# Interface edits in a minibinder against a Nudix hydrolase domain protein

The target is a Nudix hydrolase domain-containing protein from Gemmatimonadota.

Target sequence: MNIGVDEVRSRLARHVPVAADAVGRMQAAVSVVLAPDESGALSLLLIRRAEVPGDPWSGQMGLPGGRREDGDPDLLATALRETEEETGVRLPADAVLGTLDDIAPLTPVLPPVLVRPFVCAIGQIPQVTPSHEVADFLWVPIDGLPTSAGKVEVPIRGDLRIMPAYLVGPHVVWGMTHRIINNFMRLVAV

Starting binder sequence: MERRRRIEIDPYKDKDGNIILKFKFFNEDGSANVFPSNVTDEKGDIPFMLGPDPEDFDDVLEELKQ

Predicted starting complex, target first:
């Protein structure tokens, strides 16, 4: 599979994102930030959030992003602002290639949330300047994601639960981040 | 050959009523990184978690809230 920016742009242009109902949901946005290496092969930016007590995202591998704030006119603004704050990567509005389906977990136990993923592309892998909220970052070649696919084993309450993940070196990408990236890969790699 | 990594989750309610998920991410050498993460607070204000998918853990979270 040879996935370039033009193919990603084309696939996203034809994709009609499924939008969740925002009423009563806390709104968040994330960025799938793509950049080509010198060969033109696309890489995707991942971050590992800093270990901060009381931060529910602490220590997890994820995408740049965060909660919508009062000053954000829309979720796109949220994604672009959070990406720059966390990584120093400035994404102009014309870097946006499209939107993936909303992630809106159906659980009565947790506060309702909506996450909107935006796919963005920039011309080359930039310097990343992590904020204090970011412990680490990684540019992952998207052509390698299928071979990084694996599982996490989660023993909990006498059960063993097995869930999908991308195993990228020492890093485990699982849960909602895996779900978002897998949705992206299914859209662009088919 | 399917590769697997182990994650242990220790869900509990702290003295203030917050639901905590303590994560251990095991390396292949058996060492672990441990991260505490609140799932909810007393006010139910815990934001979205990009690690665990809450739909995979509804039963555990429901037991802790009871």
């Amino acid at each position: 599979m040879n996935i370039g920016v033009d193919e990603v742009r084309s696939r996203l242009a034809r994709h009609v994102p499924v939008a969740a109902d925002a009423v009563g949901r806390m709104q968040a946005a994330v960025s799938v930030v793509l950049a080509p290496d010198e060969s033109g092969a696309l890489s995707l930016l991942l971050i590992r959030r800093a270990e901060v007590p009381g931060d529910p995202w602490s220590g997890q591998m994820g995408l740049p992003g965060g909660r919508r704030e009062d000053g954000d006119p829309d979720l796109l603004a949220t994604a672009l602002r959070e990406t720059e704050e966390e990584t120093g990567v400035r994404l102009p509005a014309d870097a946006v290639l499209g939107t993936l389906d909303d992630i809106a977990p159906l659980t009565p136990v947790l506060p309702p949330v909506l996450v909107r993923p935006f796919v963005c592309a920039i011309g080359q892998i930039p310097q990343v300047t992590p904020s204090h909220e970011v412990a680490d970052f990684l540019w992952v070649p998207i052509d390698g994601l299928p071979t990084s696919a694996g599982k996490v084993e989660v023993p909990i309450r006498g059960d063993l639960r097995i869930m999908p993940a991308y195993l990228v070196g020492p890093h485990v990408v699982w849960g909602m981040t895996h779900r978002i990236i897998n949705n992206f890969m299914r859209l662009v790699a088919v | 050959m399917e590769r697997r990594r182990r994650i242990e989750i220790d869900p509990y309610k702290d003295k203030d009523g917050n639901i905590i998920l303590k994560f251990k991410f095991f390396n292949e050498d058996g060492s672990a990184n441990v991260f505490p993460s609140n799932v909810t607070d007393e006010k139910g204000d815990i934001p979205f978690m990009l690690g665990p998918d809450p739909e995979d853990f509804d039963d555990v979270l429901e037991e802790l809230k009871q």

All structures and effects described here are computed predictions, and binding has not been measured.

## Contacts across the binder's strands, loop and helix

The first variant changes binder phenylalanine 35 to asparagine, glutamate 55 to phenylalanine and aspartate 56 to isoleucine. It is predicted to be strongly deleterious relative to the template, the best design so far, and cannot be placed reliably. In the template, Phe35 rests against target Glu51 and Gly59, Glu55 forms a salt bridge with target Arg179, and Asp56 contacts target Arg161 and Met163. Phenylalanine cannot supply that salt bridge, although no single edit can be blamed.

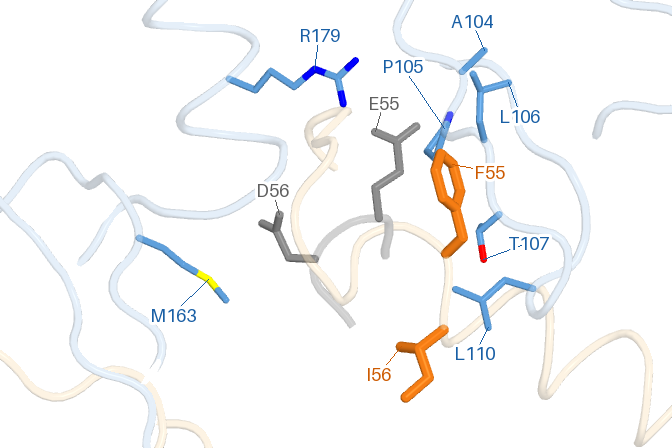
Glutamate 55 to phenylalanine and aspartate 56 to isoleucine, overlaid on the template's pose near target Leu106, Met163 and Arg179, with old side chains gray, new ones orange and target residues blue. Here and below, any dashes link polar atoms that lie close in one sampled model; the text counts only contacts that most of the models share.

Leucine 50 to methionine, in the binder's loop, is predicted to be neutral and is not retained. Both side chains meet target Trp57. Methionine also reaches target Val30, but backbone hydrogen bonds to target Thr177 disappear, so gains and losses may cancel.

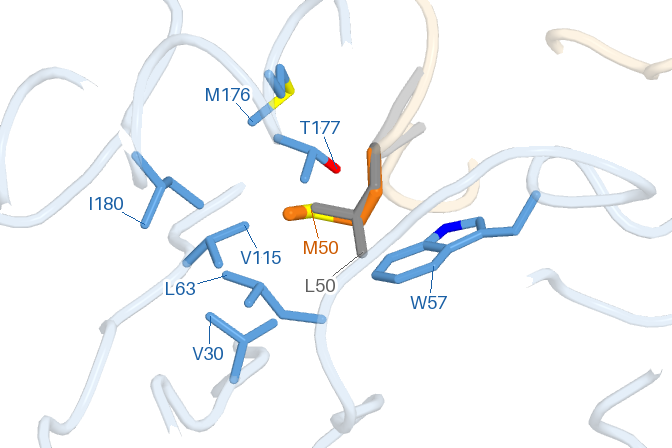
Leucine 50 to methionine, with target Val30, Trp57 and Thr177.

In the first strand, arginine 4 to histidine is predicted to be harmless but no improvement, and the template stands. A hydrogen bond replaces the salt bridge to target Glu153, and histidine also touches target Lys151. A positive charge here seems dispensable.

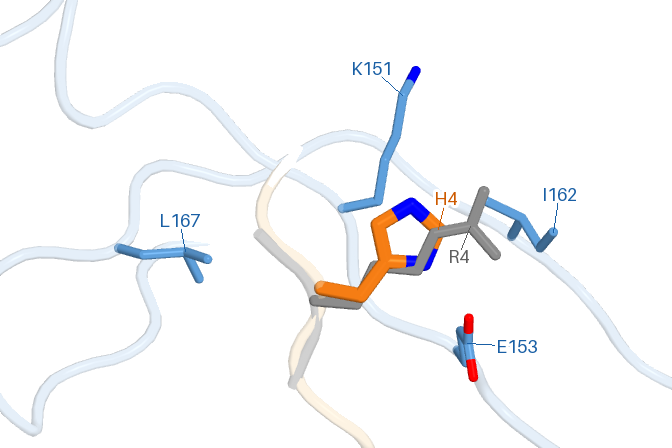
Arginine 4 to histidine, with target Lys151 and Glu153.

Valine 60 to methionine, in the helix, gives neither a better nor a poorer predicted binder and is set aside. Methionine keeps the hydrophobic contact with target Ile156 while losing target Arg157, so its extra length apparently adds nothing.

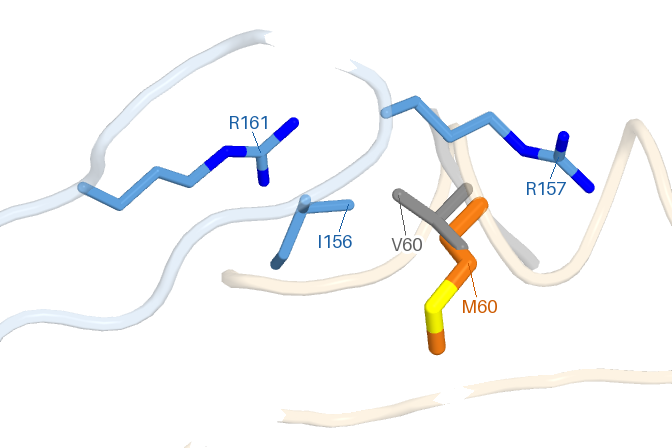
Valine 60 to methionine, with target Ile156 and Arg157.

Serine 37 to asparagine, leucine 50 to methionine and phenylalanine 57 to isoleucine together give a much better predicted binder, which becomes the template. In the third strand, position 37 gives up a hydrogen bond to target Pro56 and only grazes target Gln60. Met50 lies against target Arg49, Gln60 and Gly62, while Ile57 makes slighter contact than Phe57 did with target Ile156 and Met163.

Elsewhere, binder Ile9 gains a backbone hydrogen bond to target Pro155, and binder Pro11 and Phe35 reach target Arg157 and Ser58, respectively. The smaller residue 57 may let the first strand settle closer. However, Met50 alone was neutral in prediction and the other edits are not isolated, so the credit belongs to the combination.

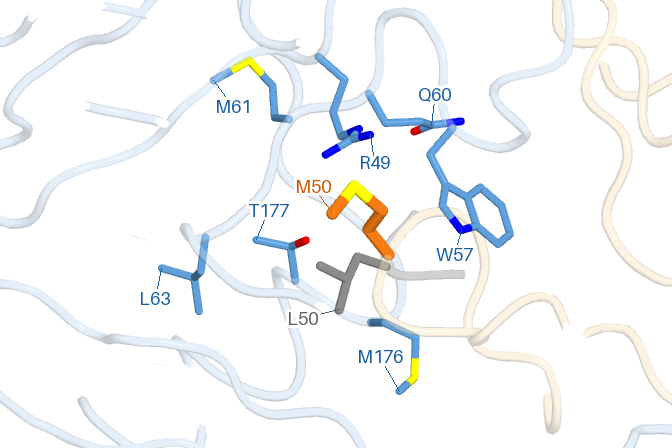
Leucine 50 to methionine, with target Arg49, Trp57 and Gln60.

## The loop before the helix

Proline 52 to histidine is predicted to be very harmful. Histidine keeps proline's contact with target Trp174 and adds target Trp57, but binder Asp53 loses target Met176, binder Met50 loses target Gln60, and the new Ile9 hydrogen bond disappears. Proline's rigid ring probably holds the loop in a shape that serves its neighbours.

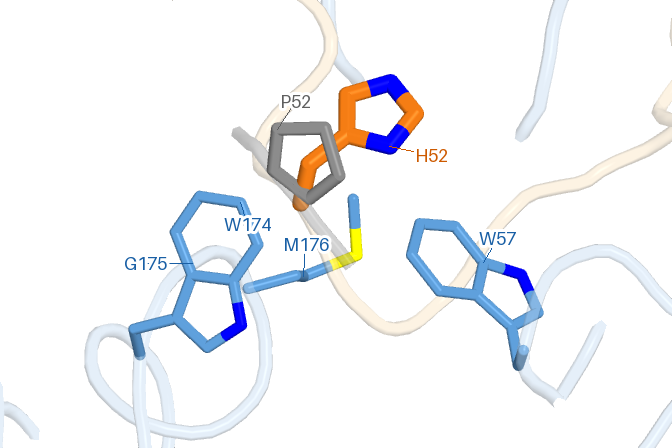
Proline 52 to histidine, with target Trp57, Trp174 and Met176.

Combining proline 47 to valine, phenylalanine 48 to isoleucine and leucine 61 to alanine yields a far poorer predicted binder, with no dependable position on the target. Pro47 only brushes target Met26 in the template, whereas Phe48 and the helix residue Leu61 both lean on target Leu110, with Leu61 also covering target Val109. Shrinking both plausibly leaves this hydrophobic patch underfilled.

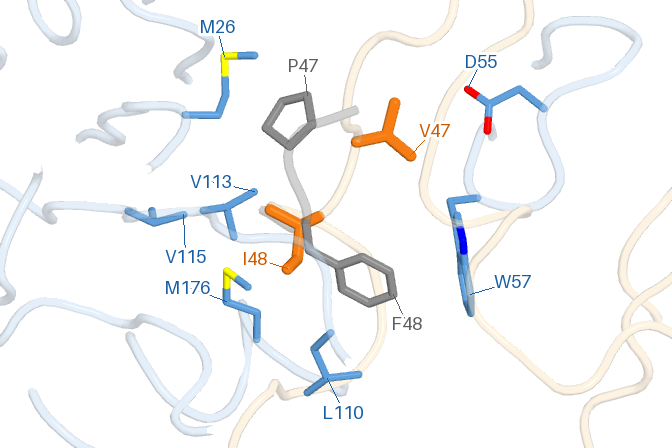
Phenylalanine 48 to isoleucine and proline 47 to valine, with target Met26, Leu110 and Met176.

Proline 47 to arginine is predicted to be beneficial, and this variant becomes the template. Arginine itself makes only glancing contact with target Leu110. Around it, binder Ile46 takes up Leu110, Phe48 shifts from that residue onto target Val115 and Met176, and binder Met49 and Met50 shed contacts. The benefit may therefore come from a loop that seats Phe48 better, rather than from the new charge.

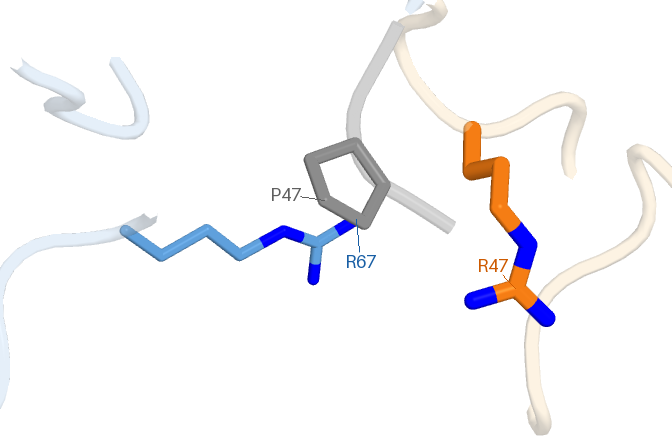
Proline 47 to arginine, with the previous binder overlaid on the new pose and target Arg67 shown.

## The first strand and the surfaces around target Trp174 and Met176

Isoleucine 7 to tyrosine, proline 36 to arginine and proline 54 to lysine are jointly predicted to be highly deleterious, leaving the complex uncertain. In the template, Ile7 fits against target Val152, Val172 and Trp174, and Pro54 starts the helix against target Pro105, Leu110 and Met176. Pro36 scarcely reaches the target. A bulky phenol and a charged lysine may each suit these nonpolar sites poorly.

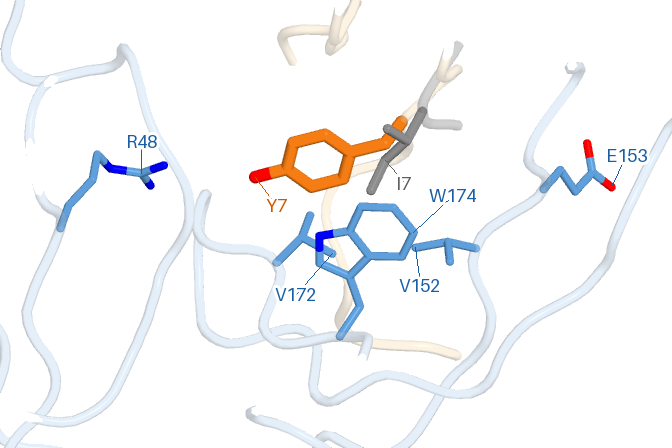
Isoleucine 7 to tyrosine, overlaid on the template's pose near target Val152, Val172 and Trp174.

A variant with proline 11 to glutamine, phenylalanine 48 to leucine and glutamate 55 to aspartate is a much poorer predicted binder, again without a trustworthy placement. Template Pro11 contacts target Ile156 and Arg157, while Phe48 spans target Pro105, Val113, Val115 and Met176. Leucine may fill that site less well, and aspartate may be too short to pair with target Arg179, but these effects cannot be separated.

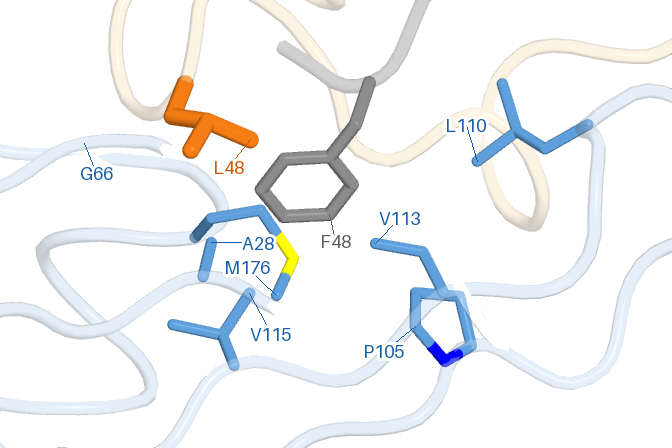
Phenylalanine 48 to leucine, overlaid on the template's pose near target Pro105, Val113, Val115 and Met176.

Changing methionine 49 to proline, methionine 50 to leucine and glycine 51 to alanine is predicted to be severely harmful. Pro49 and Leu50 both meet target Trp57, where the methionines made only light contacts around target Met176. Ala51 keeps the backbone hydrogen bond to Met176 and adds target Gln60 and Trp174. These contacts do not explain the decline, though introducing proline and removing glycine could strain the loop.

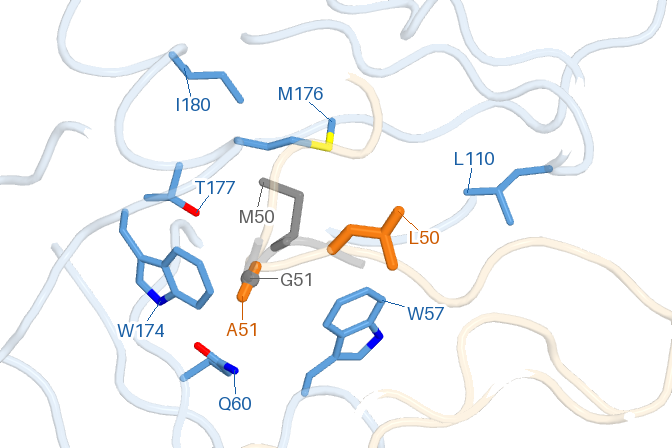
Methionine 50 to leucine and glycine 51 to alanine, with target Trp57, Gln60, Trp174 and Met176.

With arginine 6 to lysine, isoleucine 7 to alanine and aspartate 56 to alanine, the predicted effect is strongly deleterious. Both alanines keep their backbone hydrogen bonds, but Ala7 loses target Val152, Val172 and Trp174, and Ala56 loses target Met163. Position 6 and binder Glu8 and Ile9 all lose contact with target Pro155. The strand pairing appears to need side-chain support.

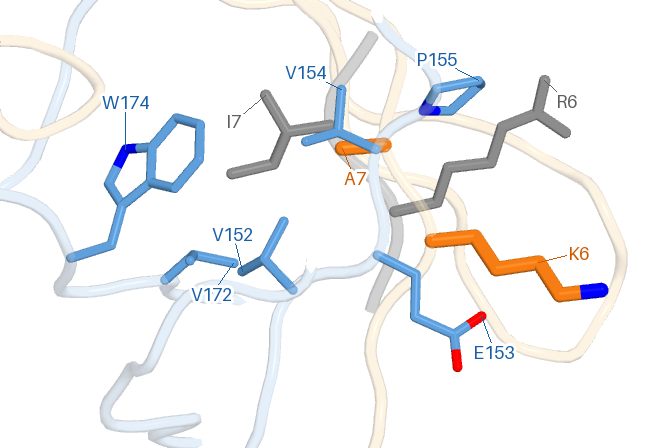
Isoleucine 7 to alanine and arginine 6 to lysine, with target Val152, Pro155, Val172 and Trp174.

## The third strand, the helix and the amino terminus

Phenylalanine 35 to glutamate makes a far poorer predicted binder. The ring lies over target Glu51, Ser58 and Gly59, whereas glutamate merely skims Ser58. Losing that broad contact and placing a negative charge near target Glu51 probably both contribute.

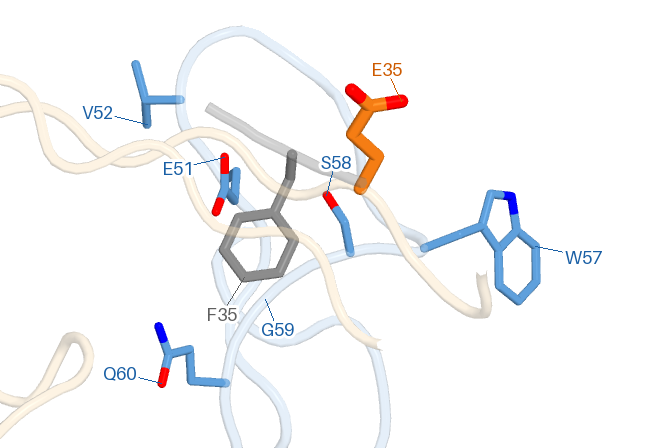
Phenylalanine 35 to glutamate, with target Glu51, Ser58 and Gly59.

Valine 60 to alanine is predicted to be harmful. Alanine still touches target Ile156 and gains a backbone hydrogen bond to target Arg157, but along the helix Pro54 loses target Leu110 and Leu61 loses target Val109. Since methionine was tolerated in the earlier template, the position may need at least valine's bulk to keep the helix seated.

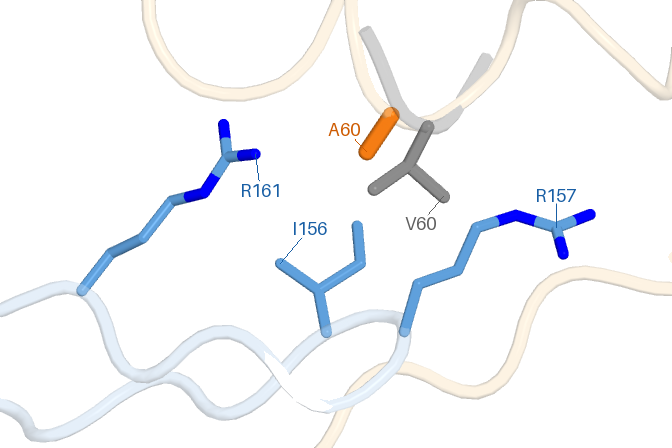
Valine 60 to alanine, with target Ile156, Arg157 and Arg161.

Arginine 5 to tyrosine, arginine 6 to tyrosine and lysine 65 to tyrosine are together predicted to be very deleterious, and no reliable complex emerges. Template Arg5 pairs through its backbone with target Lys151 and Glu153, lies along target Leu167 and Val172, and hydrogen-bonds to the backbone of target Pro170. Arg6 contacts target Pro155, while Lys65 is peripheral. Rigid rings may not reproduce the arginines' flexible reach.

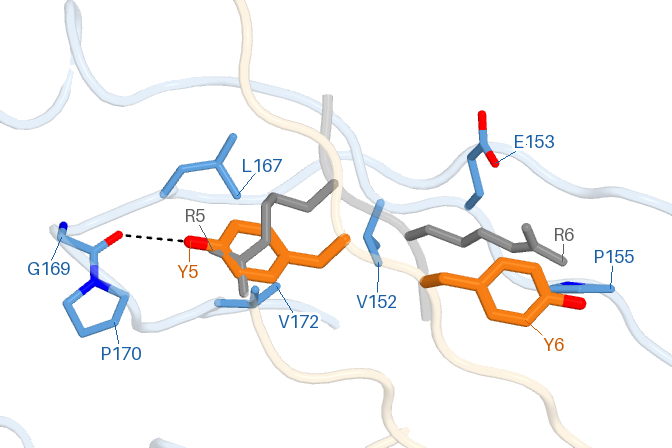
Arginine 5 to tyrosine and arginine 6 to tyrosine, overlaid on the template's pose near target Glu153, Pro155 and Pro170.

The combination of arginine 5 to leucine, phenylalanine 35 to tryptophan and aspartate 59 to alanine is a much poorer predicted binder whose placement is unresolved. Leucine lacks arginine's side-chain hydrogen-bond donors, alanine cannot keep Asp59's salt bridge to target Arg161, and tryptophan may crowd the Phe35 site. Any of these could contribute.

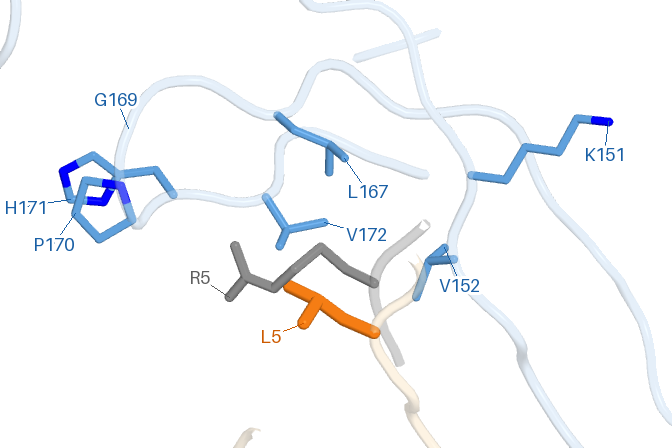
Arginine 5 to leucine, overlaid on the template's pose near target Leu167, Pro170 and Val172.

## The resulting interface

The best design carries serine 37 to asparagine, proline 47 to arginine, leucine 50 to methionine and phenylalanine 57 to isoleucine. It is a far better predicted binder than the start, with a confidently modelled interface.

Its sequence is: MERRRRIEIDPYKDKDGNIILKFKFFNEDGSANVFPNNVTDEKGDIRFMMGPDPEDIDDVLEELKQ

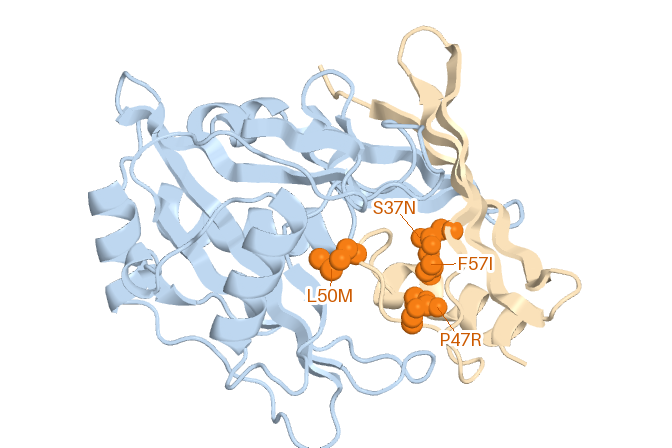
The final complex, with the target pale blue, the binder pale orange and side chains that differ from the start as orange spheres.

The predictions favor a binder strand paired along target Lys151 to Pro155, with long, hydrogen-bonding Arg5 and medium-sized hydrophobic Ile7 supporting it. They favor phenylalanine at binder position 35, over target Glu51, Ser58 and Gly59, and at 48, against target Val113, Val115 and Met176. Binder Gly51 and Pro52 suit the turn beside target Trp174 and Met176. In the helix, nonpolar Pro54, Val60 and Leu61 cover hydrophobic target residues, while acidic Asp53 and Glu55 pair with target Arg179, Asp59 with target Arg161, and Glu63 with target Arg157.

Single edits argue against glutamate at binder position 35, histidine at 52 and alanine at 60, and in favor of arginine over proline at 47. Histidine at 4 and methionine at 60 appear tolerated. Evidence from combined edits is less specific, but the predictions discourage shrinking Phe48, resizing Ile7, replacing Arg5 or removing the helix's salt bridges.